The target is a tetratricopeptide repeat protein from Shewanella: MNMIKSFVNTAHLYRLGHEAEASVALRQCIDEMEKNYPEVIKRPTFGQIISPMLQAQERQDWLALADYLEYELPQLF

The starting antibody Fv, numbered sequentially along each chain, is: VH: EVQLVESGGGLVQPGGSLRLSCAASGFASLLYRMNWVRQAPGKGLEWVGEIKLEYKGYTTHYAESVKGRFTISRDDSKNSLYLQMNSLKTEDTAVYYCARNQGDPFPIPGTDLGMDPWGQGTTVTVSS VL: DIVMTQTPLSLSVTPGQPASISCKSSQSLVLSNGITLLNWVLQKPGQSPQRLIYEATNRASGVPDRFSGSGSGTDFTLKISRVEAEDVGVYYCMQLYSLPTFGQGTKLEIK

In silico complex, binder last:
């Protein structure tokens, strides 16, 4: 339930240009999913969303990363 | 709890083959580079190889001593890492550890980068 | 390959006394973003390796504050301010800047 709010809040930090703060928040979202949502992280759809997110972060495409956080990751919940 | 458990070790003759498995629990293996590290009896640690994430095409790298003979693979849907060892030599005798490494896209200063956890190890003995 | 050289290779310490282990790399371990990819690892007798220090200076979770890492570039030091019996084992430095490599190890014993 609160994971979706956390994804959206993180996405908004990226869109506002607060990339350092957003990156910390993103890591916290991932840590929370590993700890409390093990069944979600085992789904193939999790990997299908995470892989392009990792590519976006590597190329510093913060708006693409925000789109995944706001529109794709929430679909797992 | 975050844990790695190796299996598949045993006694094998020179020229033989063996496949090791590493089962991960408590974390999503798809987020992490994974490594094999070995330790010959009475010797220090020797890195064997790594496998990168899906977005890097599962690219693998190997120590020169095993290149061409060993193959690392992973199955993230099973949270598992594998080491296929072919053309085994007596000098491949060692305890084999799998170890997790932090994924590259999370380079926040002070983040937990490095090999952690390590498994308990599985023993491979290559002997006539 | 980046060569990691540890000194000393063996160290015998009276309990309560300090210990210091040096590690030198054949090239800089500092990324363009300032992160230093040097770890210290401890293998206690009969156990698997465990991480002590990451990014040259940061203690891993659960590592006592008597352990400290320092250095940058190519020269690194692990210090134990007061050695305890539980600190015995082999200490390895390890770089993650390129294909991972380990130092030869430093065996710490209690006299």
């Amino acid at each position: 339930m609160n994971m979706i709010k956390s994804f959206v809040n993180t996405a908004h930090l990226y869109r506002l240009g607060h990339e350092a703060e957003a990156s910390v928040a993103l890591r916290q979202c991932i840590d929370e999913m590993e700890k409390n949502y093990p069944e979600v992280i085992k789904r193939p759809t999790f990997g299908q969303i995470i892989s392009p997110m990792l590519q976006a972060q590597e190329r510093q495409d913060w708006l693409a990363l925000a789109d995944y956080l706001e529109y794709e990751l929430p679909q797992l919940f | 709890e975050v844990q790695l458990v190796e299996s598949g070790g045993g006694l094998v003759q020179p020229g033989g083959s063996l496949r090791l498995s590493c089962a991960a629990s408590g974390f999503a293996s798809l987020l992490y580079r994974m490594n094999w590290v070995r330790q010959a009896p009475g010797k220090g640690l020797e890195w064997v190889g790594e496998i990168k994430l899906e977005y890097k095409g599962y690219t693998t790298h190997y120590a020169e001593s095993v290149k061409g003979r060993f193959t690392i693979s992973r199955d993230d849907s099973k949270n598992s890492l594998y080491l296929q060892m072919n053309s085994l030599k007596t000098e491949d005798t060692a305890v084999y550890y799998c170890a997790r490494n932090q994924g590259d896209p999370f380079p926040i200063p002070g983040t937990d980068l490095g090999m952690d956890p390590w498994g308990q190890g599985t023993t491979v003995t290559v002997s006539s | 390959d980046i060569v990691m050289t540890q000194t000393p290779l063996s160290l015998s310490v009276t309990p309560g006394q300090p210990a210091s282990i040096s590690c030198k790399s054949s090239q800089s371990l500092v990324l363009s973003n300032g992160i230093t990819l040097l770890n210290w690892v401890l293998q206690k007798p009969g156990q698997s390796p465990q991480r002590l220090i990451y990014e040259a200076t940061n203690r891993a979770s659960g590592v006592p504050d008597r352990f400290s890492g320092s250095g940058s570039g190519t020269d690194f030091t692990l210090k134990i301010s007061r050695v305890e019996a539980e600190d015995v084992g082999v200490y390895y430095c390890m770089q993650l800047y390129s294909l991972p490599t380990f130092g030869q190890g430093t065996k710490l014993e209690i006299k």

All structures and binding effects here are computed predictions, not laboratory measurements.

H:P105, in CDR-H3, rests against target L54 (H: and L: mark the binder's heavy and light chains; target residues have no prefix). Is H:P105L expected to enhance or reduce affinity?

Result: It is expected to enhance it, and this mutant becomes the parent. Leucine keeps L54 and adds I30, probably covering more nonpolar surface, while H:D104 gains a backbone hydrogen bond with Q57.

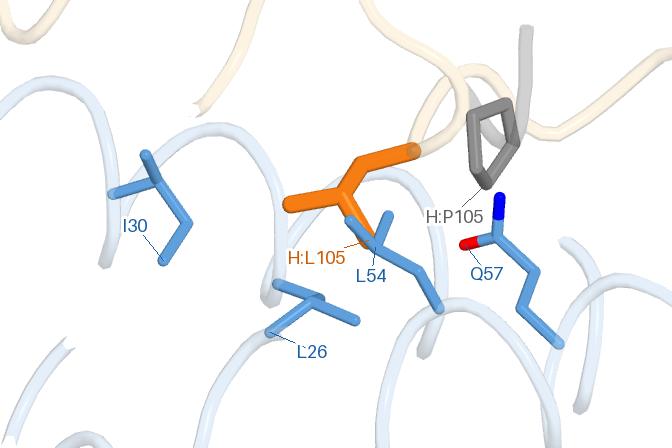
H:P105L near L26, I30, L54 and Q57, with the old side chain gray, the new orange and target residues blue. These views use one predicted model apiece and draw its polar contacts as dashes; the text counts only contacts that most of the models share.

H:L53 in CDR-H2 grazes L54, H:F106 lies against R27, and L:L31 in CDR-L1 has no lasting contact. Does H:L53P/H:F106I/L:L31K strengthen the predicted hold?

Result: Yes, greatly, and all three mutations enter the parent. Only the isoleucine steadily touches the target, at S23, L26 and R27. It may fit that helix better, though its contribution is not isolated.

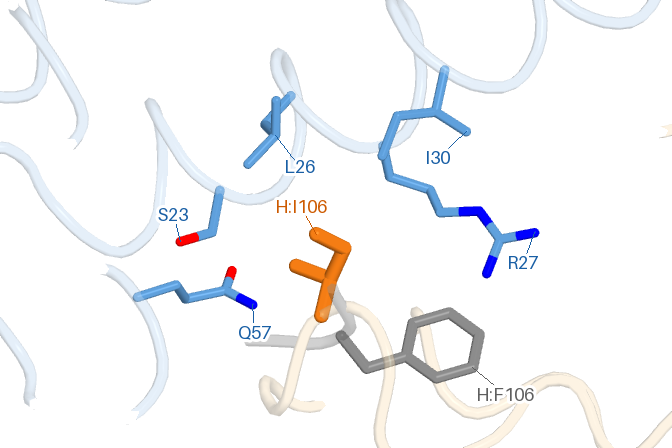
H:F106I near S23, L26 and R27.

H:F27, in CDR-H1, brushes E34 and I41. What does H:F27Y do to predicted binding strength?

Result: It falls sharply. Tyrosine remains marginal, but neighboring H:A28 loses F46 and E34, including a backbone hydrogen bond, suggesting that the hydroxyl displaces the loop.

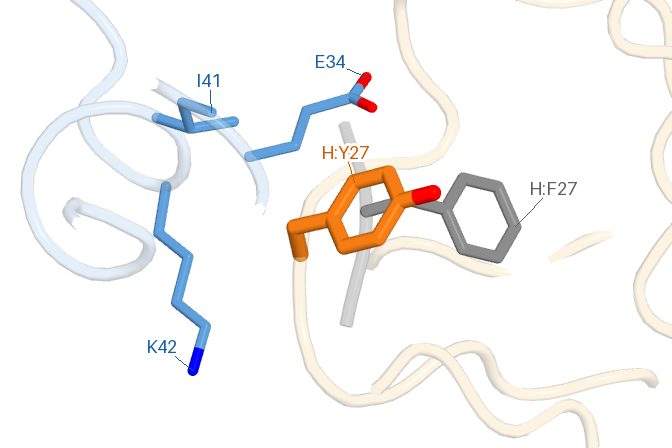
H:F27Y near E34, I41 and K42.

H:A28 nestles against E34, I41 and F46; H:L105 touches I30, L54 and Q57. Is H:A28N/H:L105Q expected to enhance or reduce affinity?

Result: A large reduction is expected. Asparagine hydrogen-bonds to the I41 backbone but loses E34 and F46, and glutamine hardly engages. Both positions may prefer nonpolar side chains.

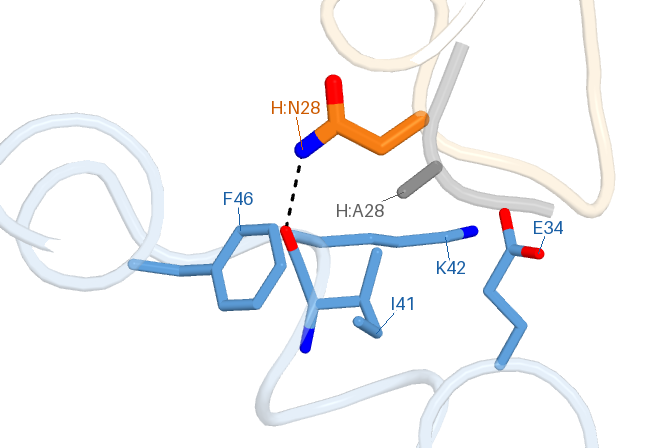
H:A28N near E34, I41 and F46.

H:G26 skims E34, while H:Y55 in CDR-H2 spans S51, L54, Q55 and E58. Does H:G26L/H:Y55D strengthen the modelled hold?

Result: No, predicted binding is far weaker, and no reliable pose emerges. Trading a ring for a negative charge near E58 is one possible cause.

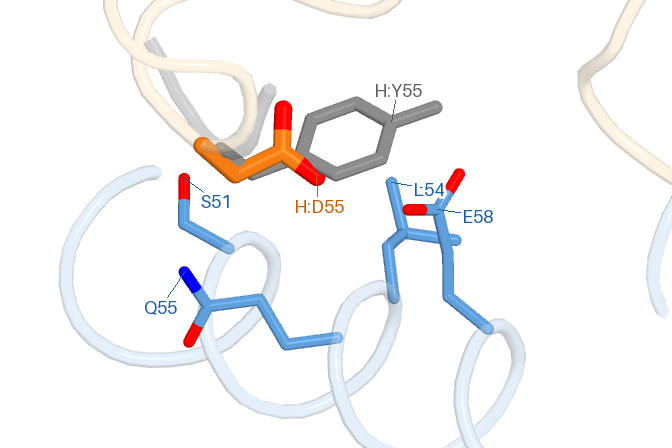
H:Y55D laid onto the parent's pose, near S51, L54, Q55 and E58.

H:F27 brushes E34 and I41, H:P107 grazes Q57, and H:I108 sits on S23 and V24. How does H:F27L/H:P107L/H:I108T affect computed binding strength?

Result: It drops steeply. The binder cannot be placed with confidence, so contacts cannot explain why.

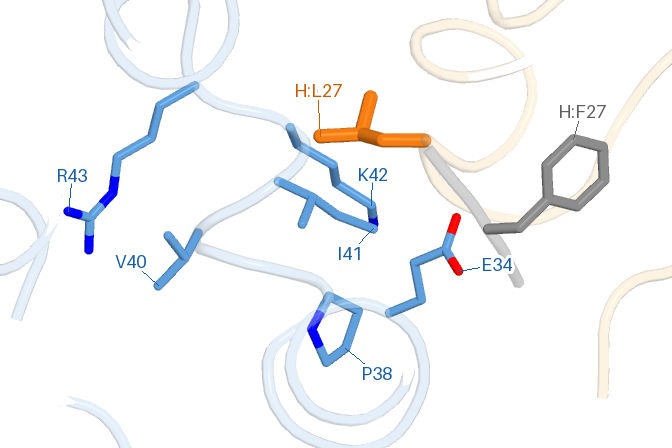
H:F27L laid onto the parent's pose, near E34, P38 and I41.

H:G26 and H:P107 only just reach E34 and Q57, respectively. Is H:G26H/H:P107S expected to raise or lower affinity?

Result: It is expected to lower it greatly. Neither replacement adds contacts, and H:A28 and H:Y55 lose some packing. Glycine and proline may matter for loop shape.

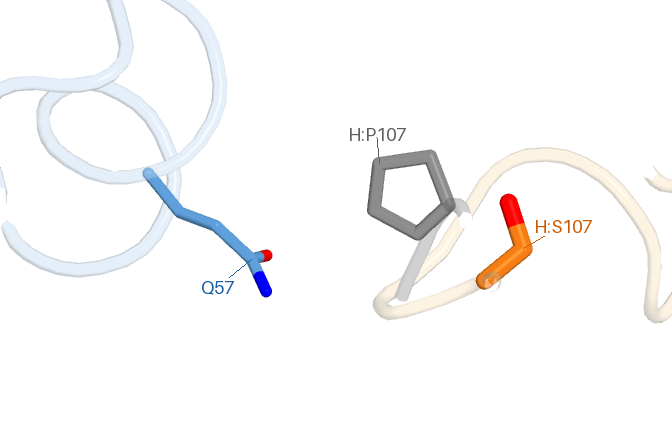
H:P107S near Q57.

In CDR-H3, H:Q102 hydrogen-bonds to R27, H:I106 meets S23, L26 and R27, and H:T111 skims R27. Does H:Q102R/H:I106P/H:T111Y tighten the predicted grip?

Result: No, it loosens greatly. Arginine forms a salt bridge with D31, and tyrosine engages V24, R27 and Q28. However, arginine also brings positive charge beside R27, and proline gives up S23 and L26, which may outweigh those gains.

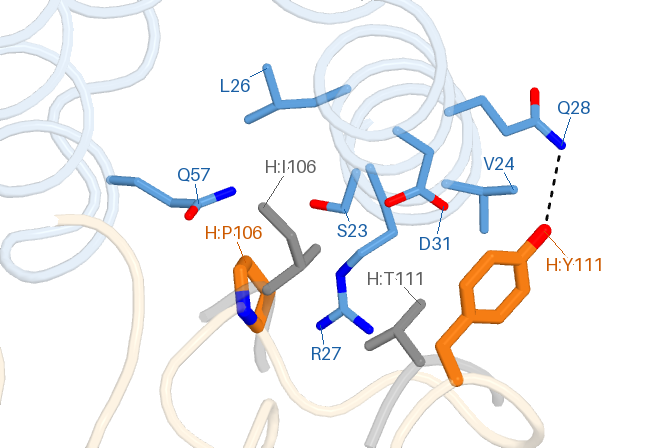
H:I106P/H:T111Y near S23, V24, L26, R27 and Q28.

H:Y55 lies along the helix bearing S51, L54, Q55 and E58. What is the predicted impact of H:Y55M?

Result: Computed binding strength decreases sharply. Methionine retains only L54 and Q55, suggesting that this surface needs a broad ring.

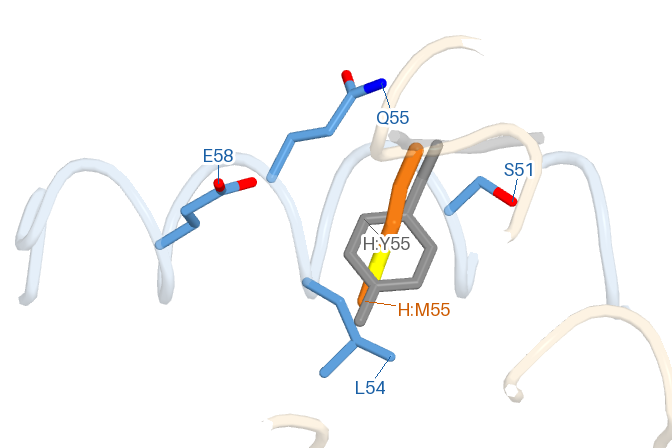
H:Y55M near S51, L54, Q55 and E58.

H:L31, in CDR-H1, leans on I50. Is H:L31Y expected to enhance or reduce affinity?

Result: A large reduction is expected. Tyrosine reaches I30, F46, I50 and L54 and hydrogen-bonds to E34, yet H:A28 loses E34 and F46. The bulky ring apparently wins contacts at its neighbor's expense.

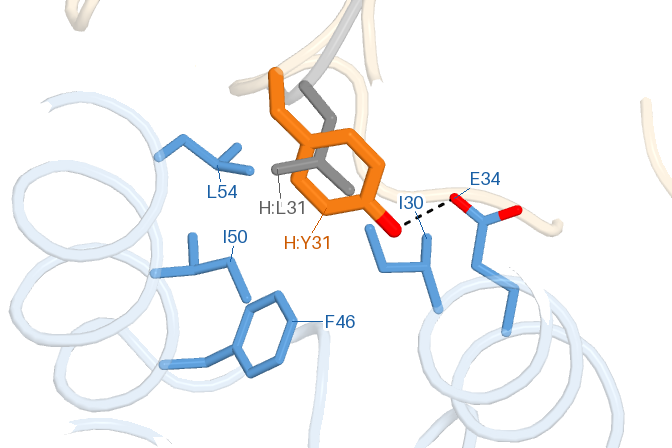
H:L31Y near I30, E34, F46, I50 and L54.

H:G26 grazes E34, H:Q102 hydrogen-bonds to R27, and H:I108 covers S23 and V24. Does H:G26Y/H:Q102W/H:I108H strengthen the modelled hold?

Result: No, predicted binding gets much weaker. Tyrosine meets E34, P38 and I41, tryptophan meets D31, and histidine meets A20 and S23. These contacts probably cannot repay the hydrogen bonds lost between H:Q102 and R27 and between H:A28 and E34.

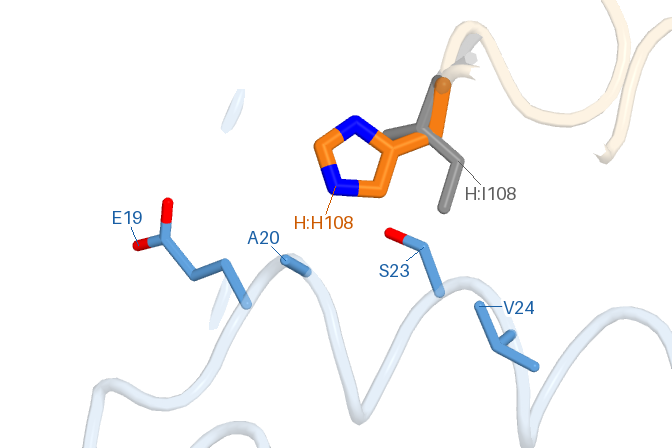
H:I108H near A20, S23 and V24.

H:Y32, in CDR-H1, presses against E34 and hydrogen-bonds to it. How does H:Y32E affect predicted binding strength?

Result: It decreases greatly. A hydrogen-bond donor gives way to a negative charge beside E34, likely repelling it, and H:A28 loses E34 too.

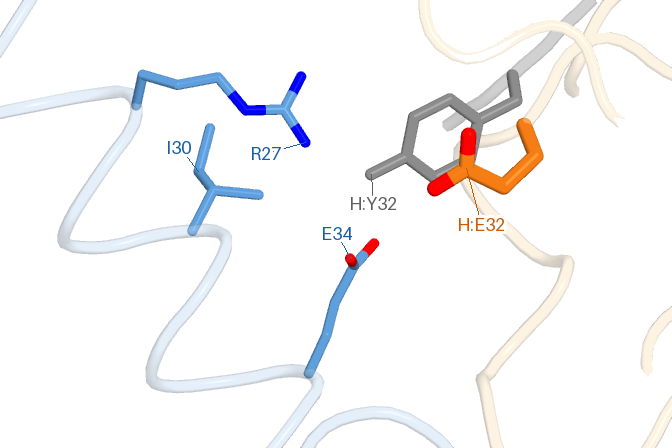
H:Y32E near R27, I30 and E34.

H:F27 lightly touches E34 and I41; H:L105 contacts I30, L54 and Q57. Is H:F27V/H:L105V expected to raise or lower affinity?

Result: Much lower affinity is expected. H:V27 settles against I41 as H:A28 loses both I41 and E34. H:V105 keeps the backbone bond with Q57 but seems too short for I30 and L54.

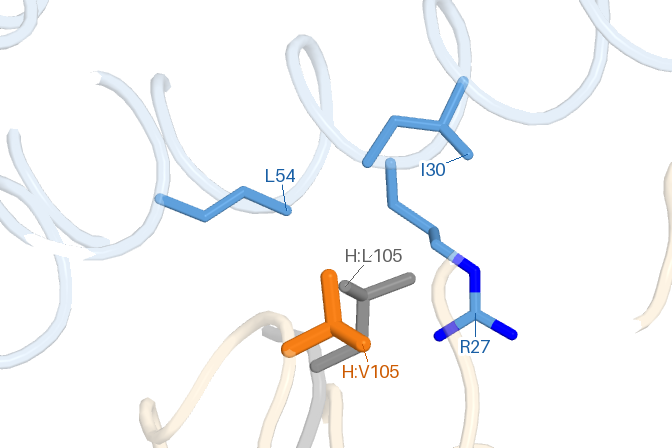
H:L105V near R27, I30 and L54.

H:D104, in CDR-H3, scarcely reaches E58. Does H:D104Y strengthen the predicted hold?

Result: No, it weakens greatly. Tyrosine finds no stable partner on the target, and the contacts leave the loss unexplained.

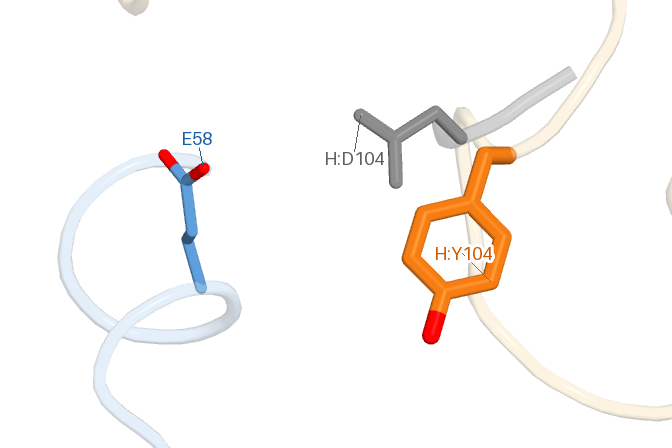
H:D104Y near E58.

H:A28 touches E34, I41 and F46, H:Y55 stretches from S51 to E58, and H:D104 skims E58. What does H:A28N/H:Y55H/H:D104N do to computed binding strength?

Result: It falls steeply. H:N28 only bonds to the I41 backbone, histidine loses Q55 and E58, and H:N104 has no lasting contact. Reduced packing is a plausible cause, though no single mutation can be blamed.

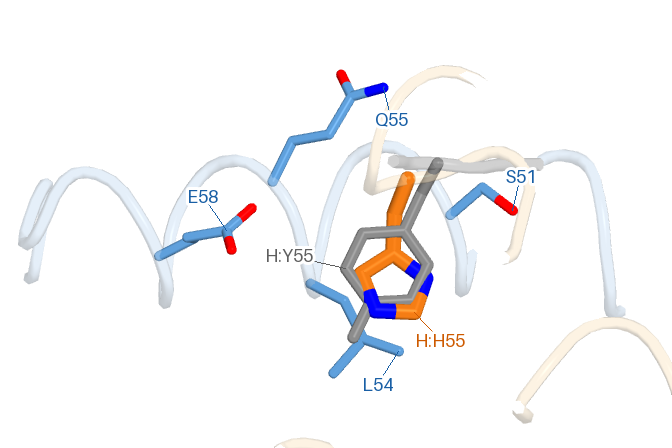
H:Y55H near S51, L54, Q55 and E58.

H:L31 rests on I50, and H:T111 brushes R27. Is H:L31I/H:T111Y expected to enhance or reduce affinity?

Result: It is expected to enhance it, and this mutant becomes the parent. Isoleucine adds L54, while tyrosine covers V24 and R27 and makes a backbone hydrogen bond with R27. Either or both may help by extending the packing without dislodging H:A28.

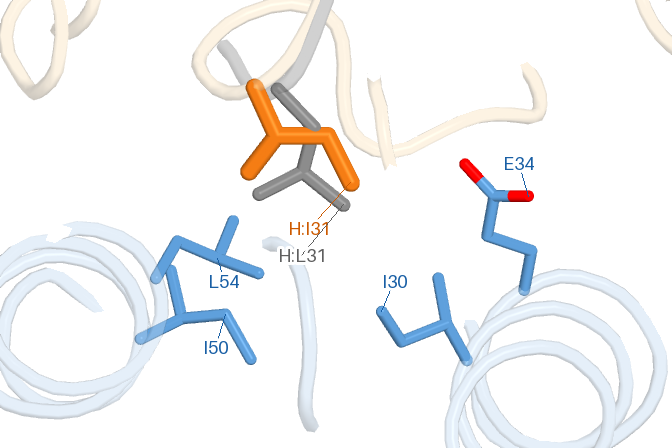
H:L31I near I30, E34, I50 and L54.

In this parent, H:L105 lies against R27. Does H:L105R tighten the modelled grip?

Result: No, predicted binding is far weaker. Arginine leaves R27 for a salt bridge with E58, which apparently cannot replace leucine's packing.

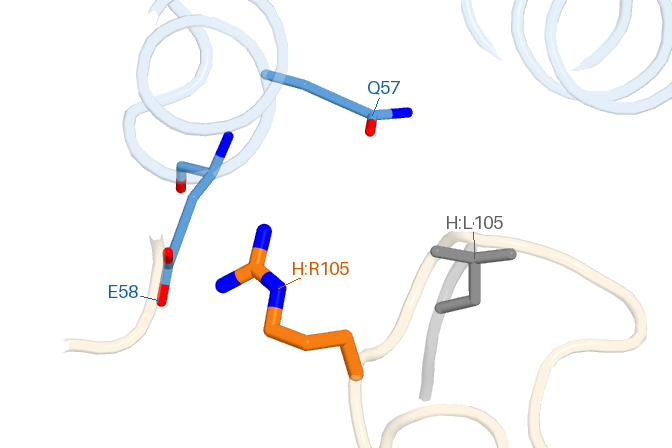
H:L105R near Q57 and E58, with the parent laid onto the mutant's pose.

H:Y111 covers V24 and R27. What is the predicted impact of H:Y111E?

Result: Computed binding strength drops sharply. Despite its opposite charge, glutamate hardly meets R27, and H:Q102 loses its hydrogen bond there. Packing seems to matter more here than charge.

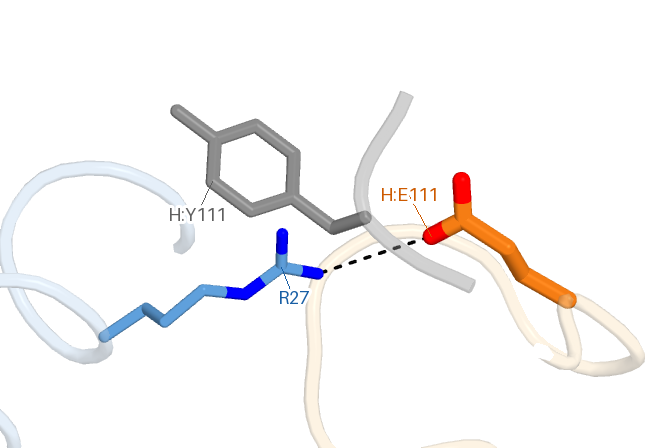
H:Y111E near R27, with the parent laid onto the mutant's pose.

The best design in the series carries H:L31I/H:L53P/H:P105L/H:F106I/H:T111Y/L:L31K. It has a confidently modelled interface and is predicted to bind far better than the start: VH: EVQLVESGGGLVQPGGSLRLSCAASGFASLIYRMNWVRQAPGKGLEWVGEIKPEYKGYTTHYAESVKGRFTISRDDSKNSLYLQMNSLKTEDTAVYYCARNQGDLIPIPGYDLGMDPWGQGTTVTVSS VL: DIVMTQTPLSLSVTPGQPASISCKSSQSLVKSNGITLLNWVLQKPGQSPQRLIYEATNRASGVPDRFSGSGSGTDFTLKISRVEAEDVGVYYCMQLYSLPTFGQGTKLEIK

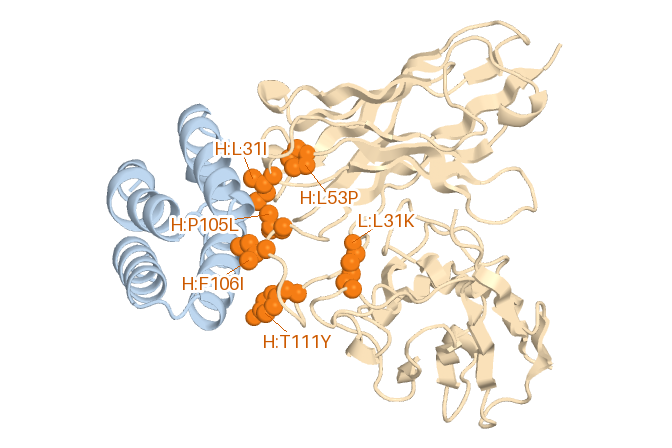
The final complex, with the target pale blue, the binder pale orange and side chains that differ from the start as orange spheres.

What, then, does this target want? The predictions favor an interface carried by the three heavy-chain loops. In CDR-H1, they favor a small H:A28 against E34, I41 and F46, aliphatic H:L30 and H:I31 over F46, I50 and L54, and a hydrogen bond from H:Y32 to E34. In CDR-H2, they favor the broad ring of H:Y55 along the helix from S51 to E58, with positive H:K56 pairing with E58. In CDR-H3, they favor aliphatic H:L105, H:I106 and H:I108 and aromatic H:Y111 around S23, V24, L26 and R27, with neutral H:Q102 hydrogen-bonding to R27.

The predictions disfavor like charges beside E34 or R27, charged residues in place of good packing, and CDR-H1 changes that pull H:A28 off E34. They also suggest keeping H:G26, H:F27, H:D104 and H:P107: these hardly touch the target, yet every mutant that alters one is predicted to bind far worse.